Researcher: The target is a glycosyl transferase family 1 domain-containing protein from the Patescibacteria group: MSESQKKLVLIITPHINGGPWQWGADLVFNLNETKEFKAKHIFTLKDKLLSLFEFKLGLIHTTNPLAFSFLMKPLILTIHGKIHGNSWKFFYWLCCCRASAITVPSEFLKNLLNIKNAIVIPNAINISNFDEVEPEERGFFNILTVTKFWFPDKTRGLFELAQLIFNLAKDFDKRINWRIVGYGPLLEDVKKSVMLLERPKNLSLQWFGQDIPKKYFSDSDIFAYFSYEDNMPIALMEAMASGLPVVTNEVGAVAEIIDSGNDGFVVQNSQDYQNILLKLMNDFELRKNTGSAARKKIKEKFSWETVFSKWLELYNKFI

The starting design is a 64-residue minibinder: SEAETKKEMLLALIIMLEMHLETPDFKLSKKIIENSLAFMKKYEKYMDDDQKERFKEIKKRLAQ

Here is the predicted structure of the unmutated complex.
């Protein structure tokens, strides 16, 4: 009928560029394409004034647990990661008591948080934003890592990966370019730690800071990831969507995304990580086939085209 | 900062408890009220003057 007949949904995420913000933006875009809903993307802190207008809302969908306090409307809480700190655990508990529905992106996180009534709706990729990589046989090798440096588990993971790649490069006969995209308050600490390692002469290391990861997929050969804590890493899924072969340690929900040996590699230890990297570096057909299977997996299981219907079904319960 | 975060948390609890007291259709369980008051007492030092006054009024009304 008209826009005035649509139910208003507020989508509340952090304002900081990254996975949750992009997830919120994509969700808003998909909602605004429907006949049933109108959506607005709302950010933290200054949005307290918006609670004064909640009487005109149909639904609140939040990643911020403090939203429990402002609303007489149906509330959906999405929890994207492990909850740190007893104060935040209390407010997540309070918001869970208030919420009409709770969602998490993985069975891993559902079990970690022990929220029996949580609904699993995976993170989704807008596949149309990611051109398929054209695999190349080069005279050198481009390895891409995308991560954030907000927590020690990510910086420790990058340091572990640096040890793996530096050791591998000592015995490799071609030049390796390792490109690292990511930022955070711990970035300079991890740079210092890596710079203390003896860098092989055939290894070039570049730190790009805060940047858009997709700029780097098309001229990369392998996406390498290592972390001691995560849930469902968006940049890893984006690399898969681009058709880039992925190697990662087993962390969070990566085993729910990757069928190891088919559409990517989930390794159990440092020696296996090095062996798989070397195998991929020496086998062009393996890189090509793994990357193609990775893109197919994302398109079929983790694209907005396949995932959004789950969100729409959930939202319709509360209109 | 921690102080700013706690101040936000305290404001959220104040708003919720005020809704409980002022809105007939919005009533909280005893457990939620008790846990909220305990949190507010523990972190009272982070309250600004407005929050302190609202907390005092909330406690007074809940005691009635």
């Amino acid at each position: 009928m008209s826009e005035s007949q649509k139910k208003l949904v507020l989508i509340i995420t952090p304002h900081i560029n990254g996975g949750p913000w992009q997830w919120g933006a994509d969700l808003v875009f998909n909602l605004n394409e429907t006949k049933e809903f109108k959506a607005k993307h709302i950010f933290t802190l200054k949005d307290k004034l918006l609670s004064l207008f909640e009487f005109k809302l149909g639904l609140i969908h939040t990643t911020n647990p403090l939203a429990f306090s402002f609303l007489m409307k149906p509330l959906i809480l999405t929890i994207h990661g492990k909850i740190h700190g007893n104060s935040w655990k209390f407010f997540y508990w309070l918001c869970c008591c208030r919420a009409s529905a709770i969602t998490v992106p993985s069975e891993f996180l559902k079990n970690l948080l022990n929220i029996k009534n949580a609904i699993v709706i995976p993170n989704a990729i807008n596949i149309s934003n990611f051109d398929e990589v054209e695999p190349e046989e080069r005279g050198f090798f481009n390895i891409l890592t995308v991560t954030k440096f907000w927590f020690p588990d990510k910086t420790r993971g990058l340091f572990e990966l640096a040890q793996l790649i530096f050791n591998l490069a000592k015995d490799f006969d071609k030049r390796i370019n390792w490109r690292i995209v990511g930022y955070g308050p711990l970035l300079e600490d991890v740079k210092k730690s890596v710079m203390l390692l003896e860098r092989p002469k055939n290894l070039s290391l570049q730190w790009f800071g805060q940047d858009i990861p997709k700029k780097y997929f098309s001229d990369s050969d392998i996406f390498a990831y290592f972390s001691y804590e995560d849930n469902m890493p968006i940049a890893l899924m984006e690399a898969m969507a681009s058709g880039l072969p992925v190697v990662t340690n087993e962390v969070g929900a990566v085993a729910e995304i990757i069928d190891s040996g088919n559409d990517g590699f989930v390794v159990q230890n440092s020696q296996d990580y090095q062996n798989i990297l070397l195998k991929l570096m020496n086998d062009f057909e393996l890189r090509k086939n793994t990357g193609s299977a990775a893109r197919k997996k994302i398109k079929e299981k983790f694209s907005w085209e396949t995932v959004f219907s789950k969100w729409l079904e959930l939202y319709n319960k509360f209109i | 900062s921690e102080a700013e975060t706690k101040k936000e948390m305290l404001l959220a609890l104040i708003i919720m408890l005020e809704m409980h007291l002022e809105t007939p259709d919005f009533k909280l369980s005893k457990k939620i009220i008790e846990n909220s008051l305990a949190f507010m007492k523990k972190y009272e030092k982070y309250m600004d003057d407005d929050q302190k006054e609202r907390f005092k009024e909330i406690k007074k009304r809940l005691a009635q």

How does it sit on the target?

Modeller: The structures and outcomes here are all computed, and none has been checked by experiment. The binder's first two helices cover a largely hydrophobic patch. From helix 1, Met9, Ala12, Leu13 and Met16 lie over a surface that includes target Leu66, Phe68 and Phe91. From helix 2, Lys31, Ile32, Asn35 and Phe39 follow the target helix bearing Phe90, Trp93 and Leu94.

Researcher: What does I32V do in the first trial?

Modeller: Binder Ile32, on helix 2, rests against target Leu94. The change comes out level in the prediction, so the starting design stays. Valine keeps that contact and also meets target Trp93, suggesting that a smaller branched hydrophobic residue can do the same job.

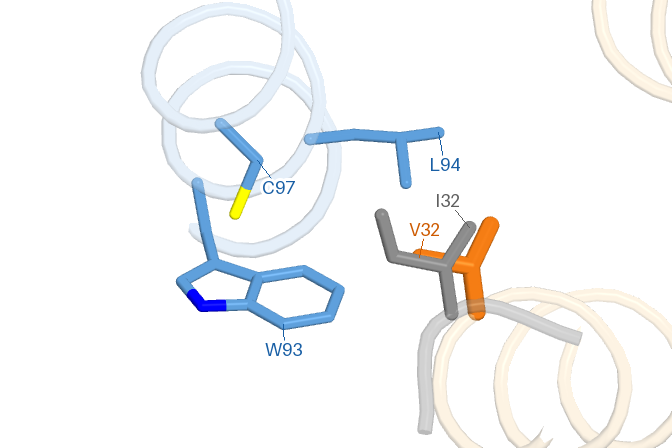
I32V beside target Trp93, Leu94 and Cys97, with the old side chain gray, the new one orange and target residues blue. The close-ups each come from a single predicted structure, whose polar contacts are dashed; the text counts only contacts that most of the models share.

Researcher: And K6R/M9R, both on helix 1?

Modeller: Binder Lys6 only grazes target Ser87, while Met9 nestles among target Leu66, Ser87, Trp88 and Phe91. The pair is strongly disfavored by the calculation, and no reliable pose emerges. Burying arginine's charge in methionine's greasy site is a likely cause, though the two changes are not separated.

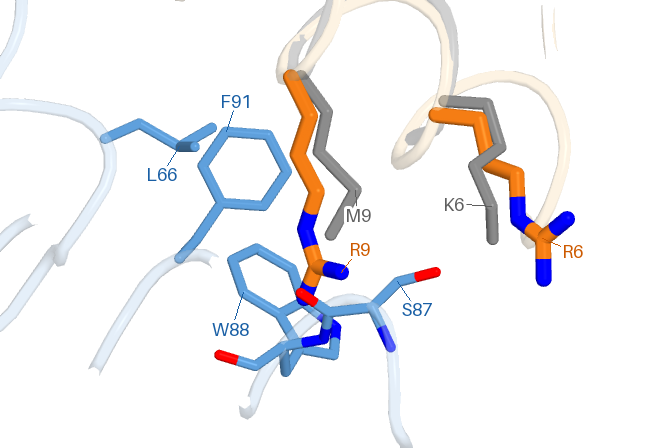
K6R/M9R laid onto the earlier design's pose, with target Leu66, Ser87, Trp88 and Phe91.

Researcher: How does A12G/F26H fare?

Modeller: Binder Ala12, on helix 1, touches target Leu66 and Phe68, and the binder's loop residue Phe26 brushes target Leu71. The prediction is essentially unchanged, and neither change is kept. Glycine just reaches target Phe70, and histidine stays at the edge of target Leu71. The contacts don't explain why losing alanine's packing is tolerated.

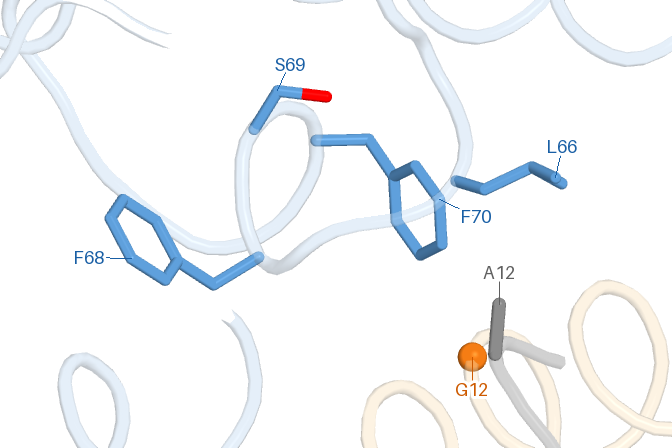
A12G with target Leu66, Phe68, Ser69 and Phe70.

Researcher: What about F26Y alone?

Modeller: This replaces the same loop phenylalanine, with its faint contact to target Leu71. Tyrosine comes out ahead, giving a new running best. It lies against target Met72, so the gain may come from seating the loop better with a ring that also offers a hydrogen-bonding hydroxyl.

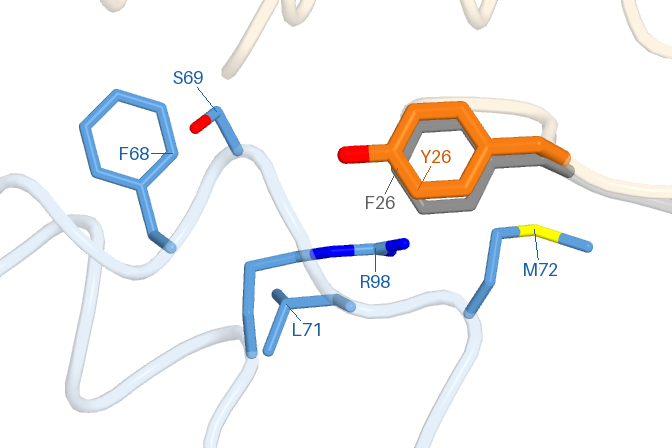
F26Y with target Phe68, Ser69, Leu71, Met72 and Arg98.

Researcher: What happens when E8I is added?

Modeller: Binder Glu8, on helix 1, leans on target Leu66. The variant falls behind the running best and is dropped. Isoleucine only skims target Leu66 and Phe68. Helix 1 gains contacts with target Phe70 and Leu71, but binder Thr5 leaves target Trp88, binder Asn35 leaves target Phe90, and binder Tyr43 loses a hydrogen bond to target Ser87. The cost may lie in that wider rearrangement.

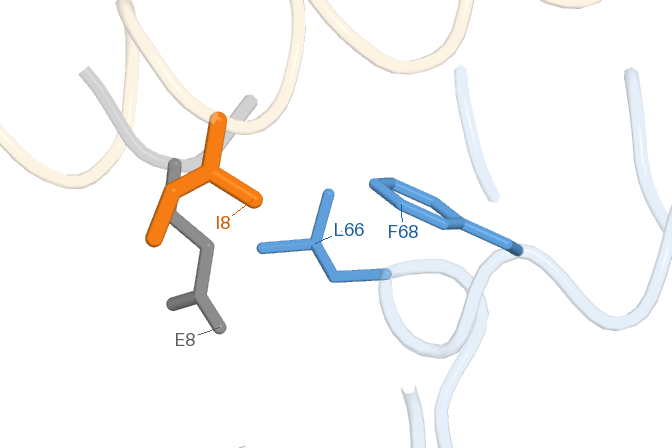
E8I with target Leu66 and Phe68.

Researcher: And K31E/N35R, on helix 2?

Modeller: Binder Lys31 lies against target Trp93, and Asn35 against target Phe90 and Trp93. The calculation favors the pair, which joins Tyr26 in the running best. Both new side chains contact target Trp93. Arginine can stack on aromatic rings, and a glutamate one turn away might steady it, but the contacts show no clear cause and neither change can be credited alone.

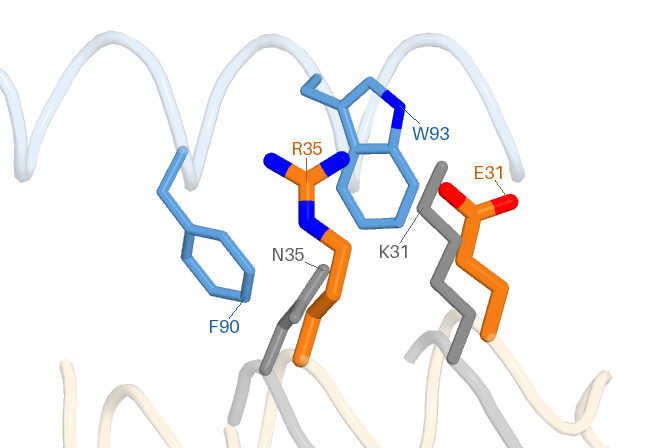
K31E/N35R with target Phe90 and Trp93.

Researcher: What does L13P do?

Modeller: Binder Leu13 sits midway along helix 1, against target Phe90 and Phe91. Proline comes out far behind in the prediction, and the binder cannot be placed with confidence. Lacking a backbone amide hydrogen, proline probably disrupts the helix as well as removing leucine's fit against the rings.

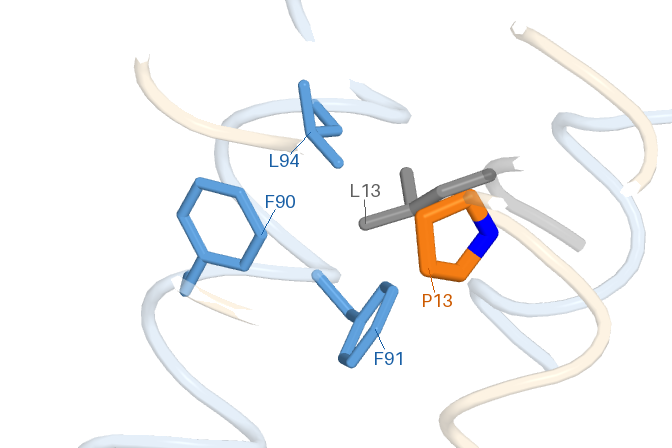
L13P with target Phe90, Phe91 and Leu94.

Researcher: How about M19K?

Modeller: Binder Met19, late in helix 1, contacts Leu71 and Met72 in a target loop. This change is favored by the calculation and carried forward. Lysine itself only brushes target Ser69 and Phe70, but binder Ala12, Leu13 and Ile15 gain packing on target Leu66, Phe68 and Ser69, respectively. Meanwhile binder Lys6 loses a hydrogen bond to target Ser87, and binder Glu8 eases off target Leu66. Lysine, comfortable in water, may let the middle of the helix settle better.

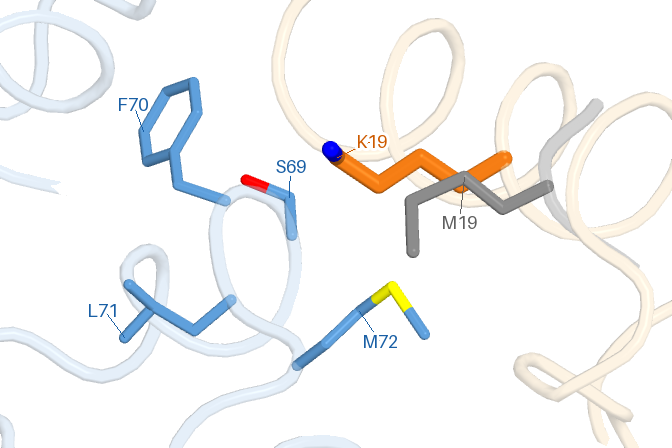
M19K with target Ser69, Phe70, Leu71 and Met72.

Researcher: What comes of L37K/K52Q?

Modeller: Binder Leu37, on helix 2, and Lys52, on helix 3, make no lasting contact with the target. The variant roughly ties with the running best and is not kept. The replacements make no lasting contact either, which probably explains the tie.

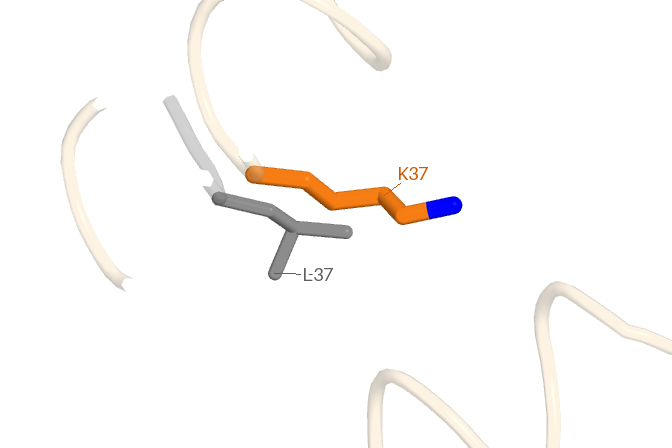
L37K, with no target residue near enough to be drawn.

Researcher: And L13F?

Modeller: Binder Leu13 now touches target Phe68, Phe90 and Phe91. The calculation heavily disfavors phenylalanine and yields no dependable pose. Although hydrophobic, its larger, rigid ring probably cannot fit the space leucine fills.

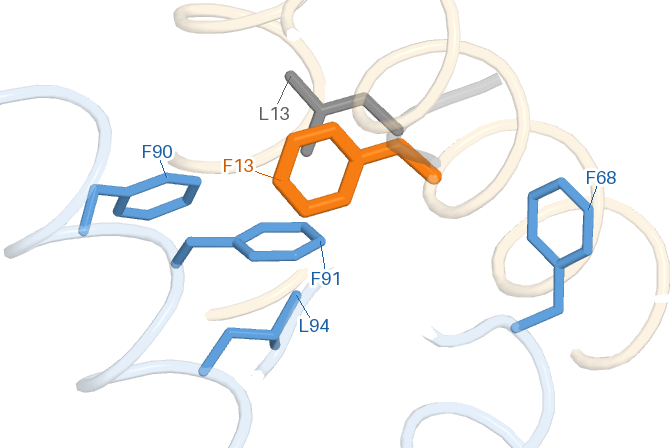
L13F with target Phe68, Phe90, Phe91 and Leu94.

Researcher: What does L13Y give?

Modeller: It replaces the same leucine amid the same target phenylalanines. Tyrosine lands far behind the running best, again without a trustworthy pose. Together with proline and phenylalanine, it suggests that this site depends on leucine's size and shape.

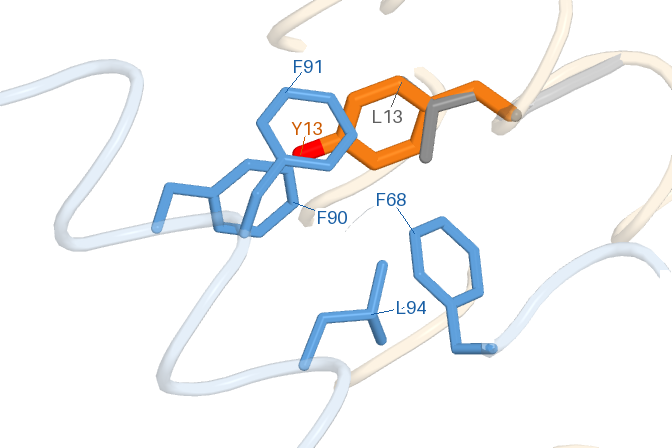
L13Y laid onto the earlier design's pose, with target Phe68, Phe90, Phe91 and Leu94.

Researcher: How does E8I fare on the current running best?

Modeller: Here binder Glu8 only grazes target Leu66. The prediction comes out about even, so glutamate stays. Isoleucine lightly touches target Leu66 and Phe68. Binder Lys6 regains its hydrogen bond to target Ser87, and binder Leu11 and Ala12 pick up target Phe68 and Phe70, respectively, while binder Thr5, Ala12 and Leu13 give up other packing. These shifts may cancel. The same change came out behind earlier, so its effect seems to depend on the surrounding sequence.

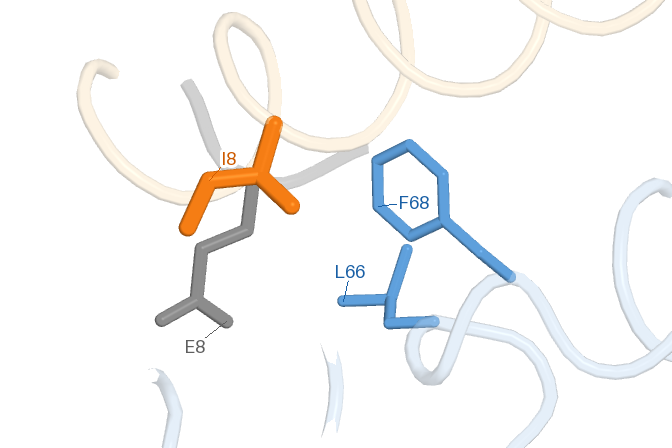
E8I beside target Leu66 and Phe68.

Researcher: And E8S?

Modeller: Starting from that same glancing contact with target Leu66, serine is neither favored nor disfavored, and is not adopted. It hardly reaches that leucine either. Binder Leu11, Ile15 and Met16 gain contacts around target Phe68 and Phe70, while those gained with M19K are lost. Position 8 appears peripheral in this design.

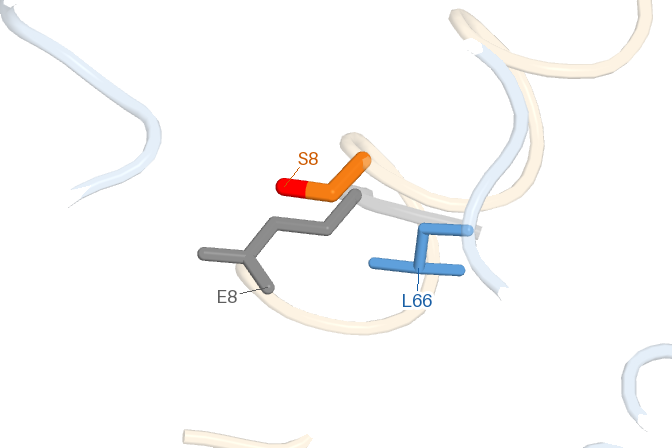
E8S with target Leu66.

Researcher: What about K19E/R35N?

Modeller: Binder Lys19 skims target Ser69 and Phe70, while Arg35 now lies against target Phe90 and Trp93. The pair comes out far behind in the prediction. Glu19 meets target Leu71, and Asn35 keeps target Phe90 but not Trp93. Binder Glu8 regains target Leu66, but binder Met16 loses target Ser69 and binder Tyr26 loses target Met72. Reversing the charge at 19, losing arginine's reach at 35, or both could be responsible.

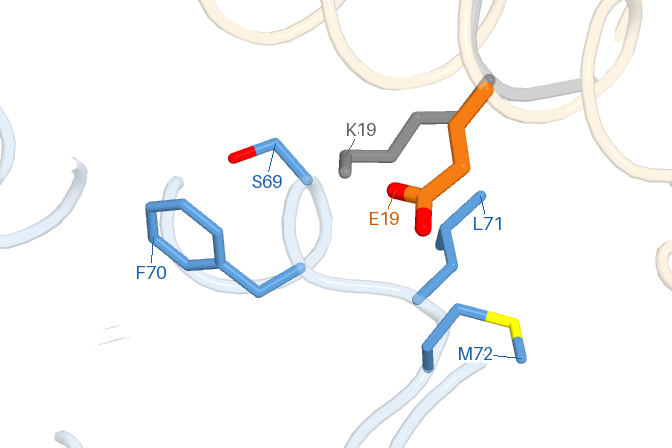
K19E with target Ser69, Phe70, Leu71 and Met72.

Researcher: Which design is best overall?

Modeller: The one carrying M19K/F26Y/K31E/N35R, which comes out far ahead of the start and has a confidently predicted interface: SEAETKKEMLLALIIMLEKHLETPDYKLSKEIIERSLAFMKKYEKYMDDDQKERFKEIKKRLAQ

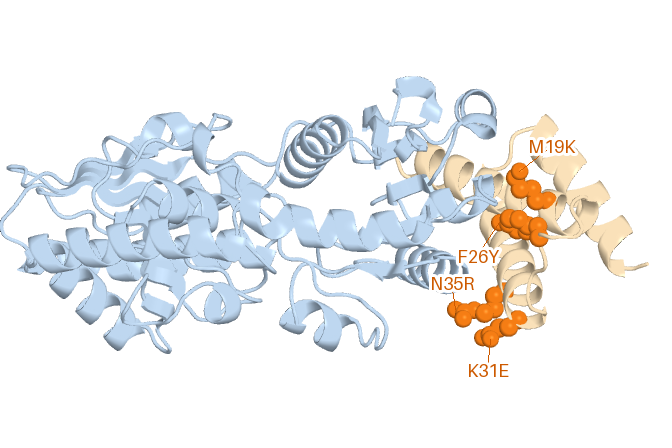
The final complex, with the target pale blue, the binder pale orange and side chains that differ from the start as orange spheres.

Researcher: What does this target want from a binder?

Modeller: The predictions favor a hydrophobic center fitted to the target's aromatic patch. Binder Met9, Leu13 and Phe39 gather around target Phe91, while binder Ala12, Leu13 and Met16 cover target Phe68. Leucine is preferred at 13, and probably a flexible, uncharged side chain at 9. Either isoleucine or valine serves at 32.

At the rim, they favor lysine at binder position 19, and Glu31 together with Arg35 beside target Trp93. They also favor binder Tyr26, which in the final model hydrogen-bonds to the backbone of target Phe68 and rests against target Met72 and Arg98. That arginine also meets binder Leu28 and the backbone of binder Lys27.

Binder positions 37 and 52 look tolerant, as does 8 in the final design. The predictions argue against proline or aromatic rings at 13, arginines at 6 and 9 together, and glutamate at 19 combined with asparagine at 35.